The starting design is a 71-residue minibinder set against a redoxin domain-containing protein from Burkholderiales. Every structure and outcome here is a prediction, with no binding measurements behind it.

Target sequence: MRRWLPNLLMALAILVGFQWWQTRHVPSGPAPDFDALAVSTQPGVTMSLAQWRAAHPGRPVALHFWAEWCGICRMEEGNVSRVAADWPVLTVAMSSGDVANVGRVMAQRGLDWATVIDPRADIARRYGLGAVPALVVVAPDGRISSTSVGYTTTLGMRARLWWAAWRA

Starting binder sequence: MHKYERIIIKIIRYMIHPDNVEKLIEEVREAIKNDPKKREKAEKILDFLEGSEPEYHFLNLLNLIIVLLED

Here is the predicted structure of the unmutated complex.
């Protein structure tokens, strides 16, 4: 039974090292703010990172970057939805058009995420993200706690949020 | 045989032996030029790929292959 534990620990170390390598260009320190159009039934609704954080005081928040053209993002939709049920997740739909298009895509896929649009990828660029999907965990103090680029499991997302909460 | 098999093989070859991403992007654009459905999605990925650091190329190219394989 315990003979597999060293292999598991080695595999975990490799995964952590690879994630660090992929995200080494993402800023450490205060999470860049943004103020963007939110996907809403009411026109002109906006949401900022500051507003999202203020709605969840004392908790870490997750930013999930995705695009409608991204097949790997589709593979993790369920993971994001499960995490969003327990944690404050704000998704950023980059390079996916306007509110109407993103809203249509979300309705077609059965997604009810809190979502802002980033049609020119300006928010993604501020975060130094060169690919989607990506997850950025912002600690309660507003600093970036961790970042994941590529497919991320429900457990991986929850572990990052839990860690950010514990270190607060 | 899949319509885009040849260009997908070139993408995979680049992922194994990276050489010139701009040349690959041009070849993809040429391969999809007469397919407006594929072009709509693929151009967004290609634009993002042009602006991305090499370490992000793998994920961007994988998303591109998925678009090319869609029905």
């Amino acid at each position: 039974m315990r003979r597999w534990l060293p292999n598991l620990l080695m595999a975990l170390a490799i995964l952590v090292g690879f994630q660090w390598w992929q995200t080494r260009h993402v800023p450490s320190g205060p999470a860049p703010d943004f103020d963007a159009l939110a996907v809403s039934t009411q026109p002109g609704v906006t949401m900022s990172l500051a507003q999202w954080r203020a709605a969840h005081p004392g908790r870490p928040v997750a930013l999930h970057f995705w695009a409608e053209w991204c097949g790997i993002c589709r593979m993790e939709e369920g993971n994001v939805s499960r995490v969003a049920a327990d944690w404050p997740v704000l998704t950023v739909a980059m390079s996916s058009g306007d509110v109407a298009n993103v809203g249509r895509v979300m309705a077609q896929r059965g997604l009810d995420w809190a979502t802002v649009i980033d049609p020119r990828a300006d928010i993604a660029r501020r975060y130094g993200l060169g690919a989607v999907p990506a997850l950025v965990v912002v600690a309660p103090d507003g600093r970036i706690s961790s970042t994941s680029v590529g497919y991320t499991t429900t457990l991986g997302m929850r572990a990052r949020l839990w860690w950010a909460a514990w270190r607060a | 045989m899949h319509k885009y098999e040849r260009i997908i093989i070139k993408i995979i070859r680049y992922m194994i032996h990276p050489d010139n991403v701009e040349k690959l992007i041009e070849e993809v654009r040429e391969a999809i030029k007469n397919d407006p459905k594929k072009r709509e999605k693929a151009e967004k990925i290609l634009d993002f790929l042009e602006g991305s650091e090499p370490e992000y190329h793998f994920l961007n190219l994988l998303n591109l292959i998925i678009v090319l394989l869609e029905d």

The binder's third helix lies against the target's Trp69 and Met94, and the following loop reaches target residues 128 to 131. Its fourth helix runs along the target's Cys70, Gly71 and Ile72. Each variant mutates the baseline, the best binder so far, and is compared with it.

What happens with Asn63Leu and Ile66Trp together? The variant is far inferior by the score and cannot be placed confidently. In helix 4, binder Asn63 hydrogen-bonds to the backbone of target Gly71, Ile72 and Val132, while Ile66 rests on Gly71. Leucine cannot make those bonds and tryptophan adds bulk, so either could be responsible.

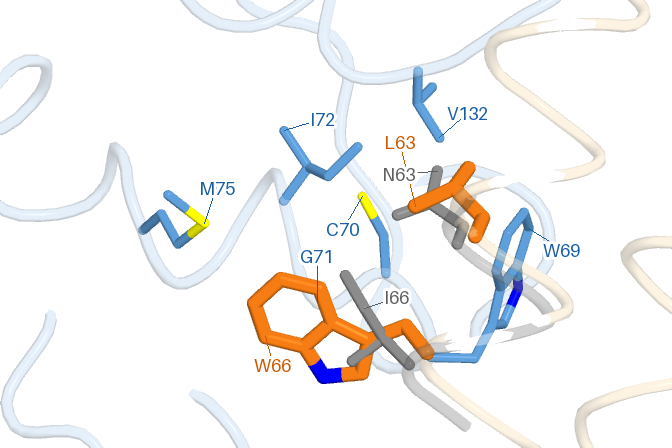
Asn63Leu and Ile66Trp near target Gly71, Ile72 and Val132, with old side chains gray, new ones orange and target residues blue. Only one of the repeated predictions is pictured each time, with dashes for its possible hydrogen bonds; a bond that most other predictions lack is treated as absent in the text.

How does Phe48Lys fare? By the score, it is inferior. The phenylalanine in helix 3 covers target Met94, Gly130 and Ala131, whereas lysine reaches only Met94. A broad ring probably suits this nonpolar patch better than a thin, charged chain.

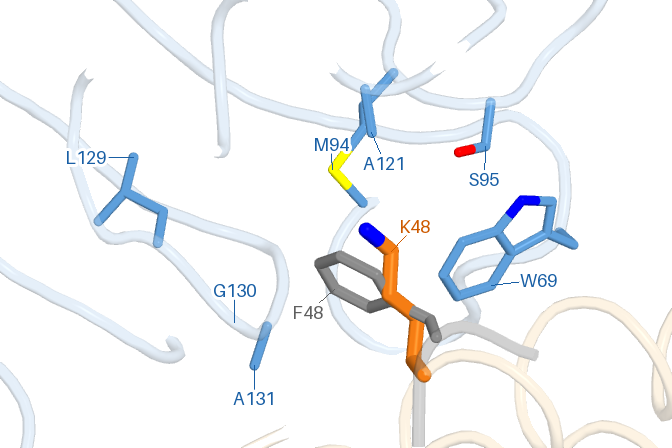
Phe48Lys beside target Met94, Gly130 and Ala131.

What does Asn63Phe do? It proves far inferior, with no dependable pose. This mutation stands alone, so position 63 itself matters. The likely reason is that a large ring cannot replace a small amide bonded to the target's backbone.

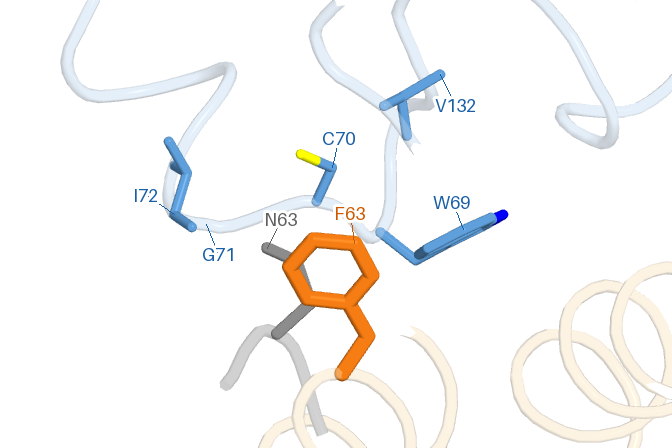
Asn63Phe beside target Cys70, Gly71, Ile72 and Val132.

And Val67Leu? This variant is superior by the score and becomes the baseline. The valine in helix 4 only grazes target Trp69, and leucine has no lasting target contact. Binder Lys41 gains a salt bridge to target Glu68, but the contacts do not show why. Leucine's greater preference for helices may help.

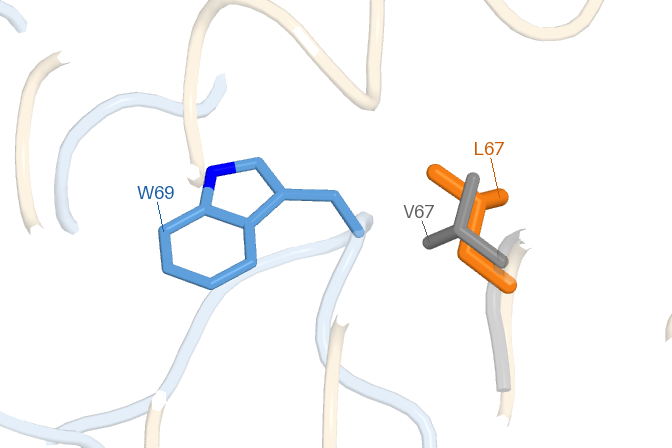
Val67Leu near target Trp69.

Where does Ile66Asp lead? The result is far inferior. Isoleucine sits against target Gly71, which aspartate hardly reaches, although binder Leu59 adds contact with target Val149. Glycine leaves the target's backbone exposed, and a nonpolar cover probably suits it better than a carboxylate that is costly to strip of water.

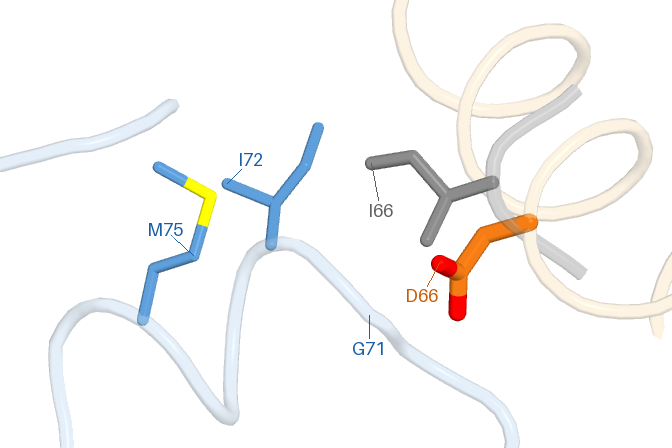
Ile66Asp near target Gly71, Ile72 and Met75.

How does Lys44Trp compare? The score marks it inferior. Tryptophan keeps this helix 3 position against target Trp69 and adds Ser95, but gives up the salt bridge to Glu68. Nearby contacts reshuffle, with binder Ser52 leaving target Gly130. The added packing apparently does not repay the lost charge pair.

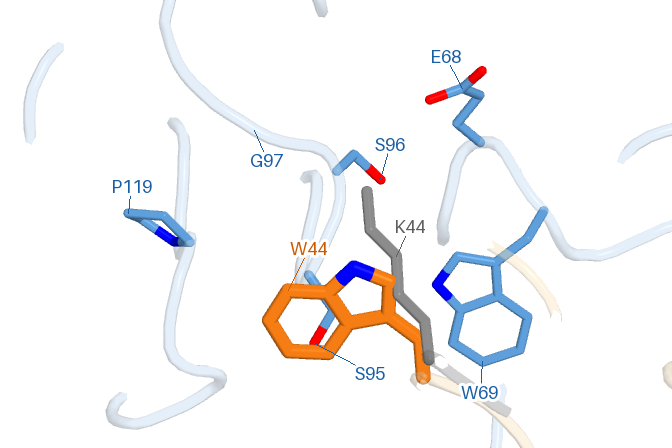
Lys44Trp beside target Glu68, Trp69 and Ser95.

What comes of pairing Ser52Ala with Tyr56Phe? The variant is level with the baseline, which stays. Each loop residue loses a hydroxyl. Alanine still meets target Gly130, and phenylalanine still lies on Leu129, Gly130, Ala131 and Val149. The tyrosine's hydrogen bond to the target's Gly128 backbone disappears, and so seems dispensable.

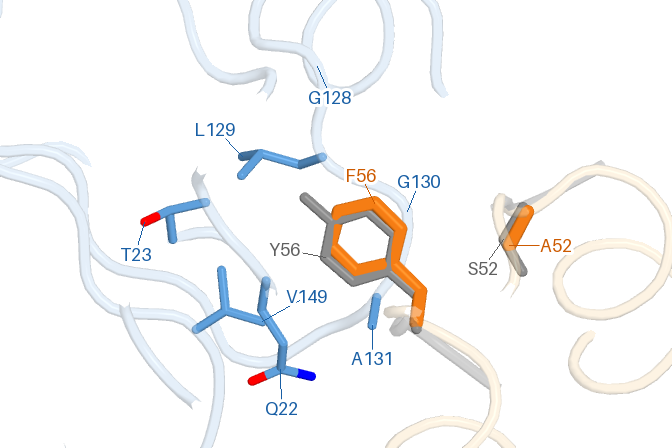
Ser52Ala and Tyr56Phe near target Gly128, Leu129, Gly130 and Ala131.

What about Phe48Tyr with Leu62Val? Together they are inferior by the score. Tyrosine keeps the ring's contacts and adds a hydrogen bond to the target's Leu129 backbone, while valine still touches Ile72. Binder Leu59, however, trades target Ile72 and Val132 for Val149. Looser packing along helix 4 could be the cost, but the two mutations cannot be separated.

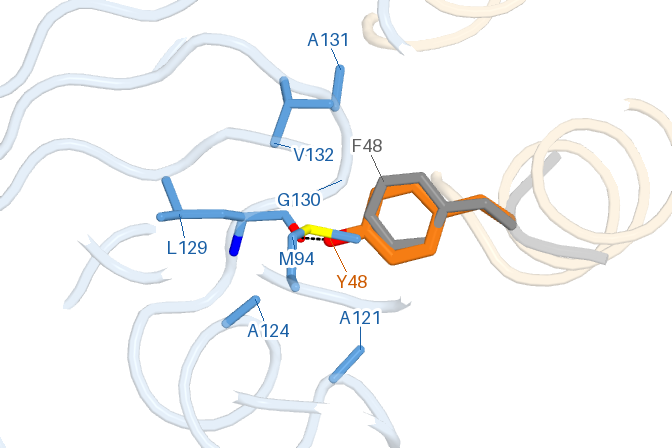
Phe48Tyr among target Met94, Leu129, Gly130 and Ala131.

How do Tyr56His and Glu70Arg perform together? This pair is inferior. Histidine hydrogen-bonds to the backbone of target Gln22 and Gly130 but no longer covers Leu129 or Val149. Near the binder's end, arginine replaces a glutamate that has no stable contact, bringing positive charge close to target Arg74. Repulsion is plausible, though the loop change may also contribute.

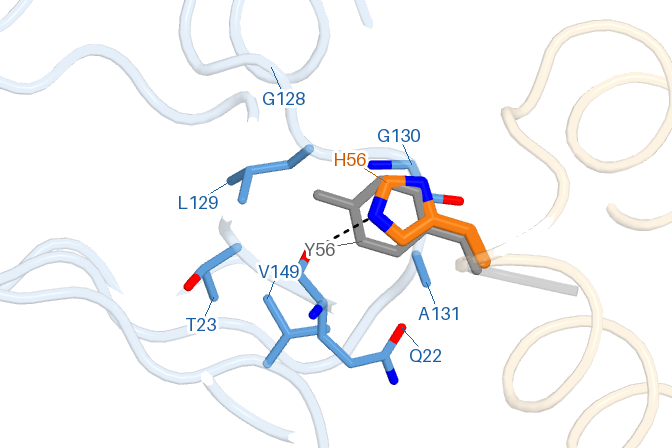
Tyr56His near target Gln22, Gly130 and Ala131.

What is the effect of Ile45Phe with Tyr56Leu? The score rates the combination superior, and both mutations join Val67Leu in the baseline. Phenylalanine lies on target Trp69 as isoleucine did, while Leu56 gives up the tyrosine's steady contacts. Helix 3 resettles: binder Phe48 gains Trp69, Lys44 moves from Trp69 to target Ser96 and Gly97, and Lys41 loses Glu68 and Trp69. Aromatic packing around the tryptophan may explain the gain, but neither mutation is tested alone.

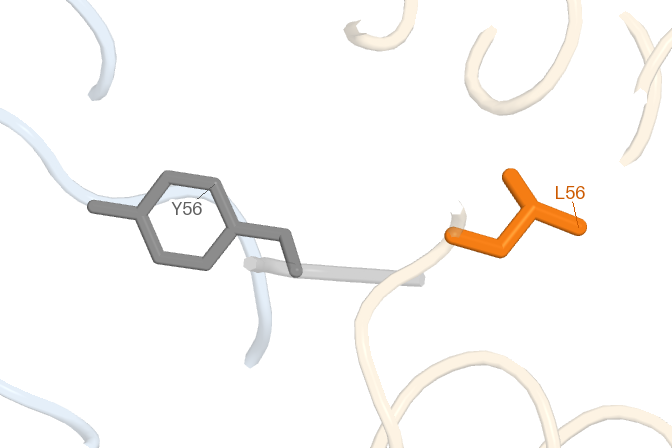
Tyr56Leu, with the old binder laid onto the new pose and no target residue near enough to draw.

How does Leu49Met turn out? It is far inferior, and its placement is uncertain. This helix 3 leucine has no regular target contact, so the interface offers no explanation. It may support the binder's own fold.

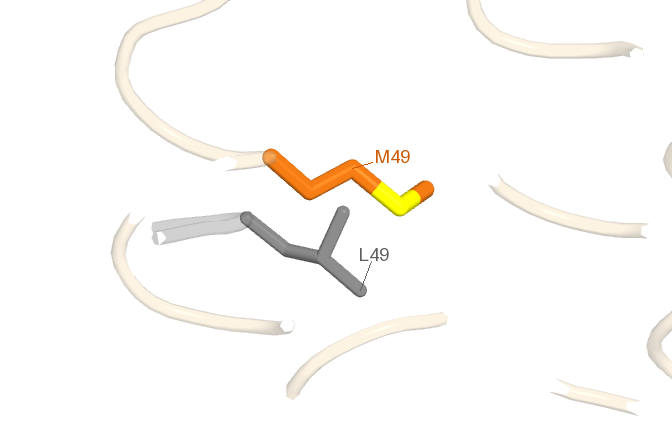
Leu49Met, with no target residue close enough to show.

What follows from Lys44Ile? By the score the variant is far inferior, and no reliable pose emerges. Lysine now lies along target Glu68, Ser96 and Gly97 and still pairs with the glutamate's charge. Isoleucine, like tryptophan, cannot make that salt bridge, which suggests a need for a long, positive side chain.

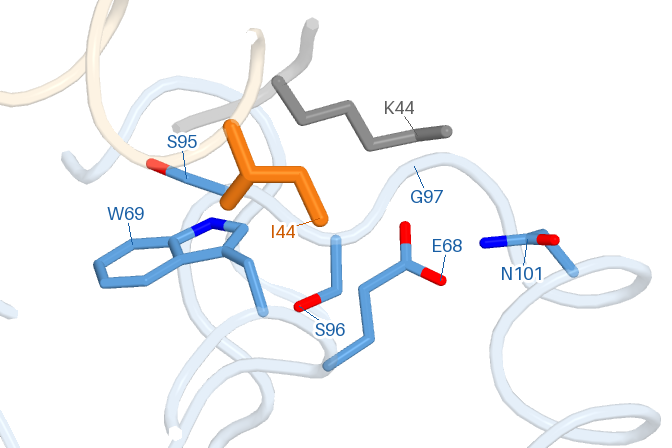
Lys44Ile near target Glu68, Ser96 and Gly97, with the variant laid onto the earlier design's pose.

And if Lys44Ile is combined with Leu62Gln? This too is far inferior, without a trustworthy pose. Glutamine puts a polar group where leucine meets target Ile72. Since Lys44Ile does comparable damage alone, the result says little about position 62.

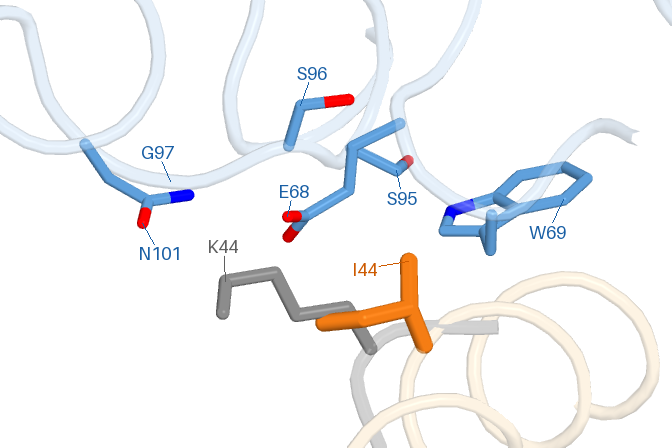
Lys44Ile, from the paired variant laid onto the earlier design's pose, near target Glu68, Trp69 and Ser96.

What do Phe45Lys and Leu59Tyr produce? The outcome is far inferior by the score, and the binder's position is unresolved. Lysine removes a ring from target Trp69. Tyrosine brings a larger, partly polar group to where leucine fits against target Ala131, Val149 and Gly150. Lost packing, crowding or both could account for it.

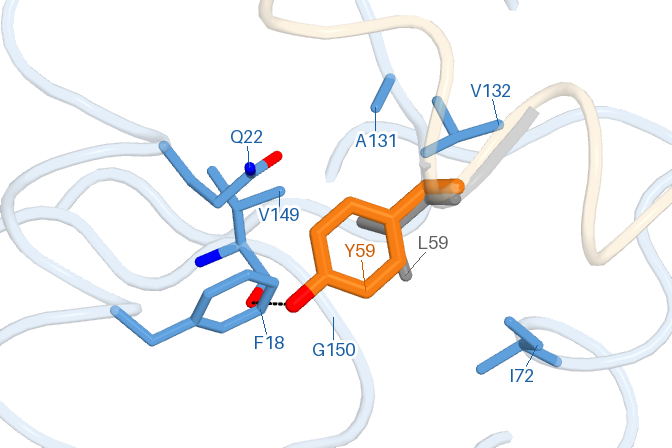
Leu59Tyr near target Ala131, Val149 and Gly150.

Where does Glu70Ser land? It scores about even, and the baseline is kept. The glutamate by now forms a salt bridge with target Arg74. Serine loses it, and binder Ile66 also leaves target Ile72. The bridge seems to add little, perhaps because water competes well for charges at the interface edge.

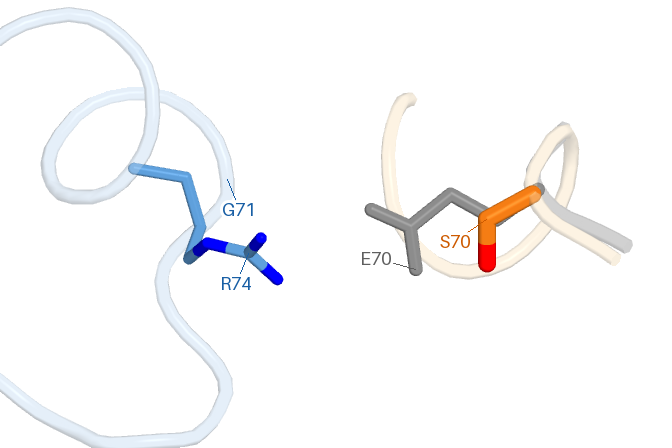
Glu70Ser near target Gly71 and Arg74.

What does Asn60Asp bring? The score puts it far inferior, with no convincing pose. The asparagine in helix 4 hydrogen-bonds to the target's Gly130 backbone and touches Ala131. Aspartate is similar in shape but charged, and its side chain cannot donate a hydrogen bond, so it probably mismatches a backbone carbonyl here.

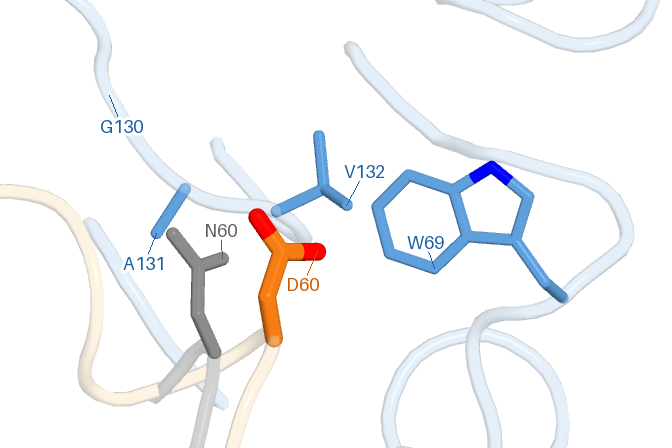
Asn60Asp near target Gly130 and Ala131, with the variant laid onto the earlier design's pose.

How does Leu59Ala do? It comes out far inferior. Leucine fills the space by target Ala131, Val149 and Gly150, whereas alanine only brushes Ile72, Ala131 and Val132, and the binder shifts. A methyl group appears too small to hold helix 4 in place.

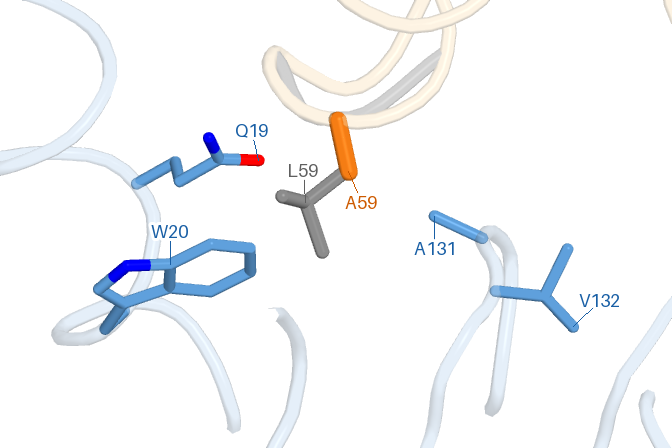
Leu59Ala near target Ala131 and Val132, with the old binder laid onto the new pose.

The best design overall carries Ile45Phe, Tyr56Leu and Val67Leu. It is far superior to the start by the score, and its interface is predicted with confidence.

Final binder sequence: MHKYERIIIKIIRYMIHPDNVEKLIEEVREAIKNDPKKREKAEKFLDFLEGSEPELHFLNLLNLIILLLED

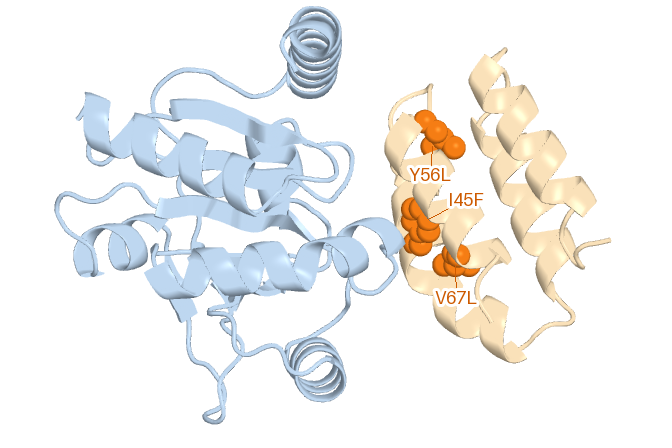
The final complex, with the target pale blue, the binder pale orange and side chains that differ from the start as orange spheres.

For this target, the predictions favor asparagines at binder positions 60 and 63, bonded to the target's backbone at Gly130 and at Gly71, Ile72 and Val132. Around them they favor medium-sized nonpolar side chains: Leu59 against target Ala131, Val149 and Gly150, and Ile66 and, less certainly, Leu62 by target Ile72. On helix 3 they favor Lys44 paired with target Glu68 and a ring at 48 over target Trp69 and Met94. Phe45 on that tryptophan is supported only jointly with Leu56. Leucines at binder positions 49 and 67 are preferred despite making no steady target contact.

The predictions argue against aspartate at binder position 60 or 66, a bulky ring at 63, lysine at 48, a nonpolar residue at 44 and shrinking 59 to alanine. The hydroxyls at 52 and 56 and the salt bridge from 70 appear optional, though a positive charge beside target Arg74 deserves caution.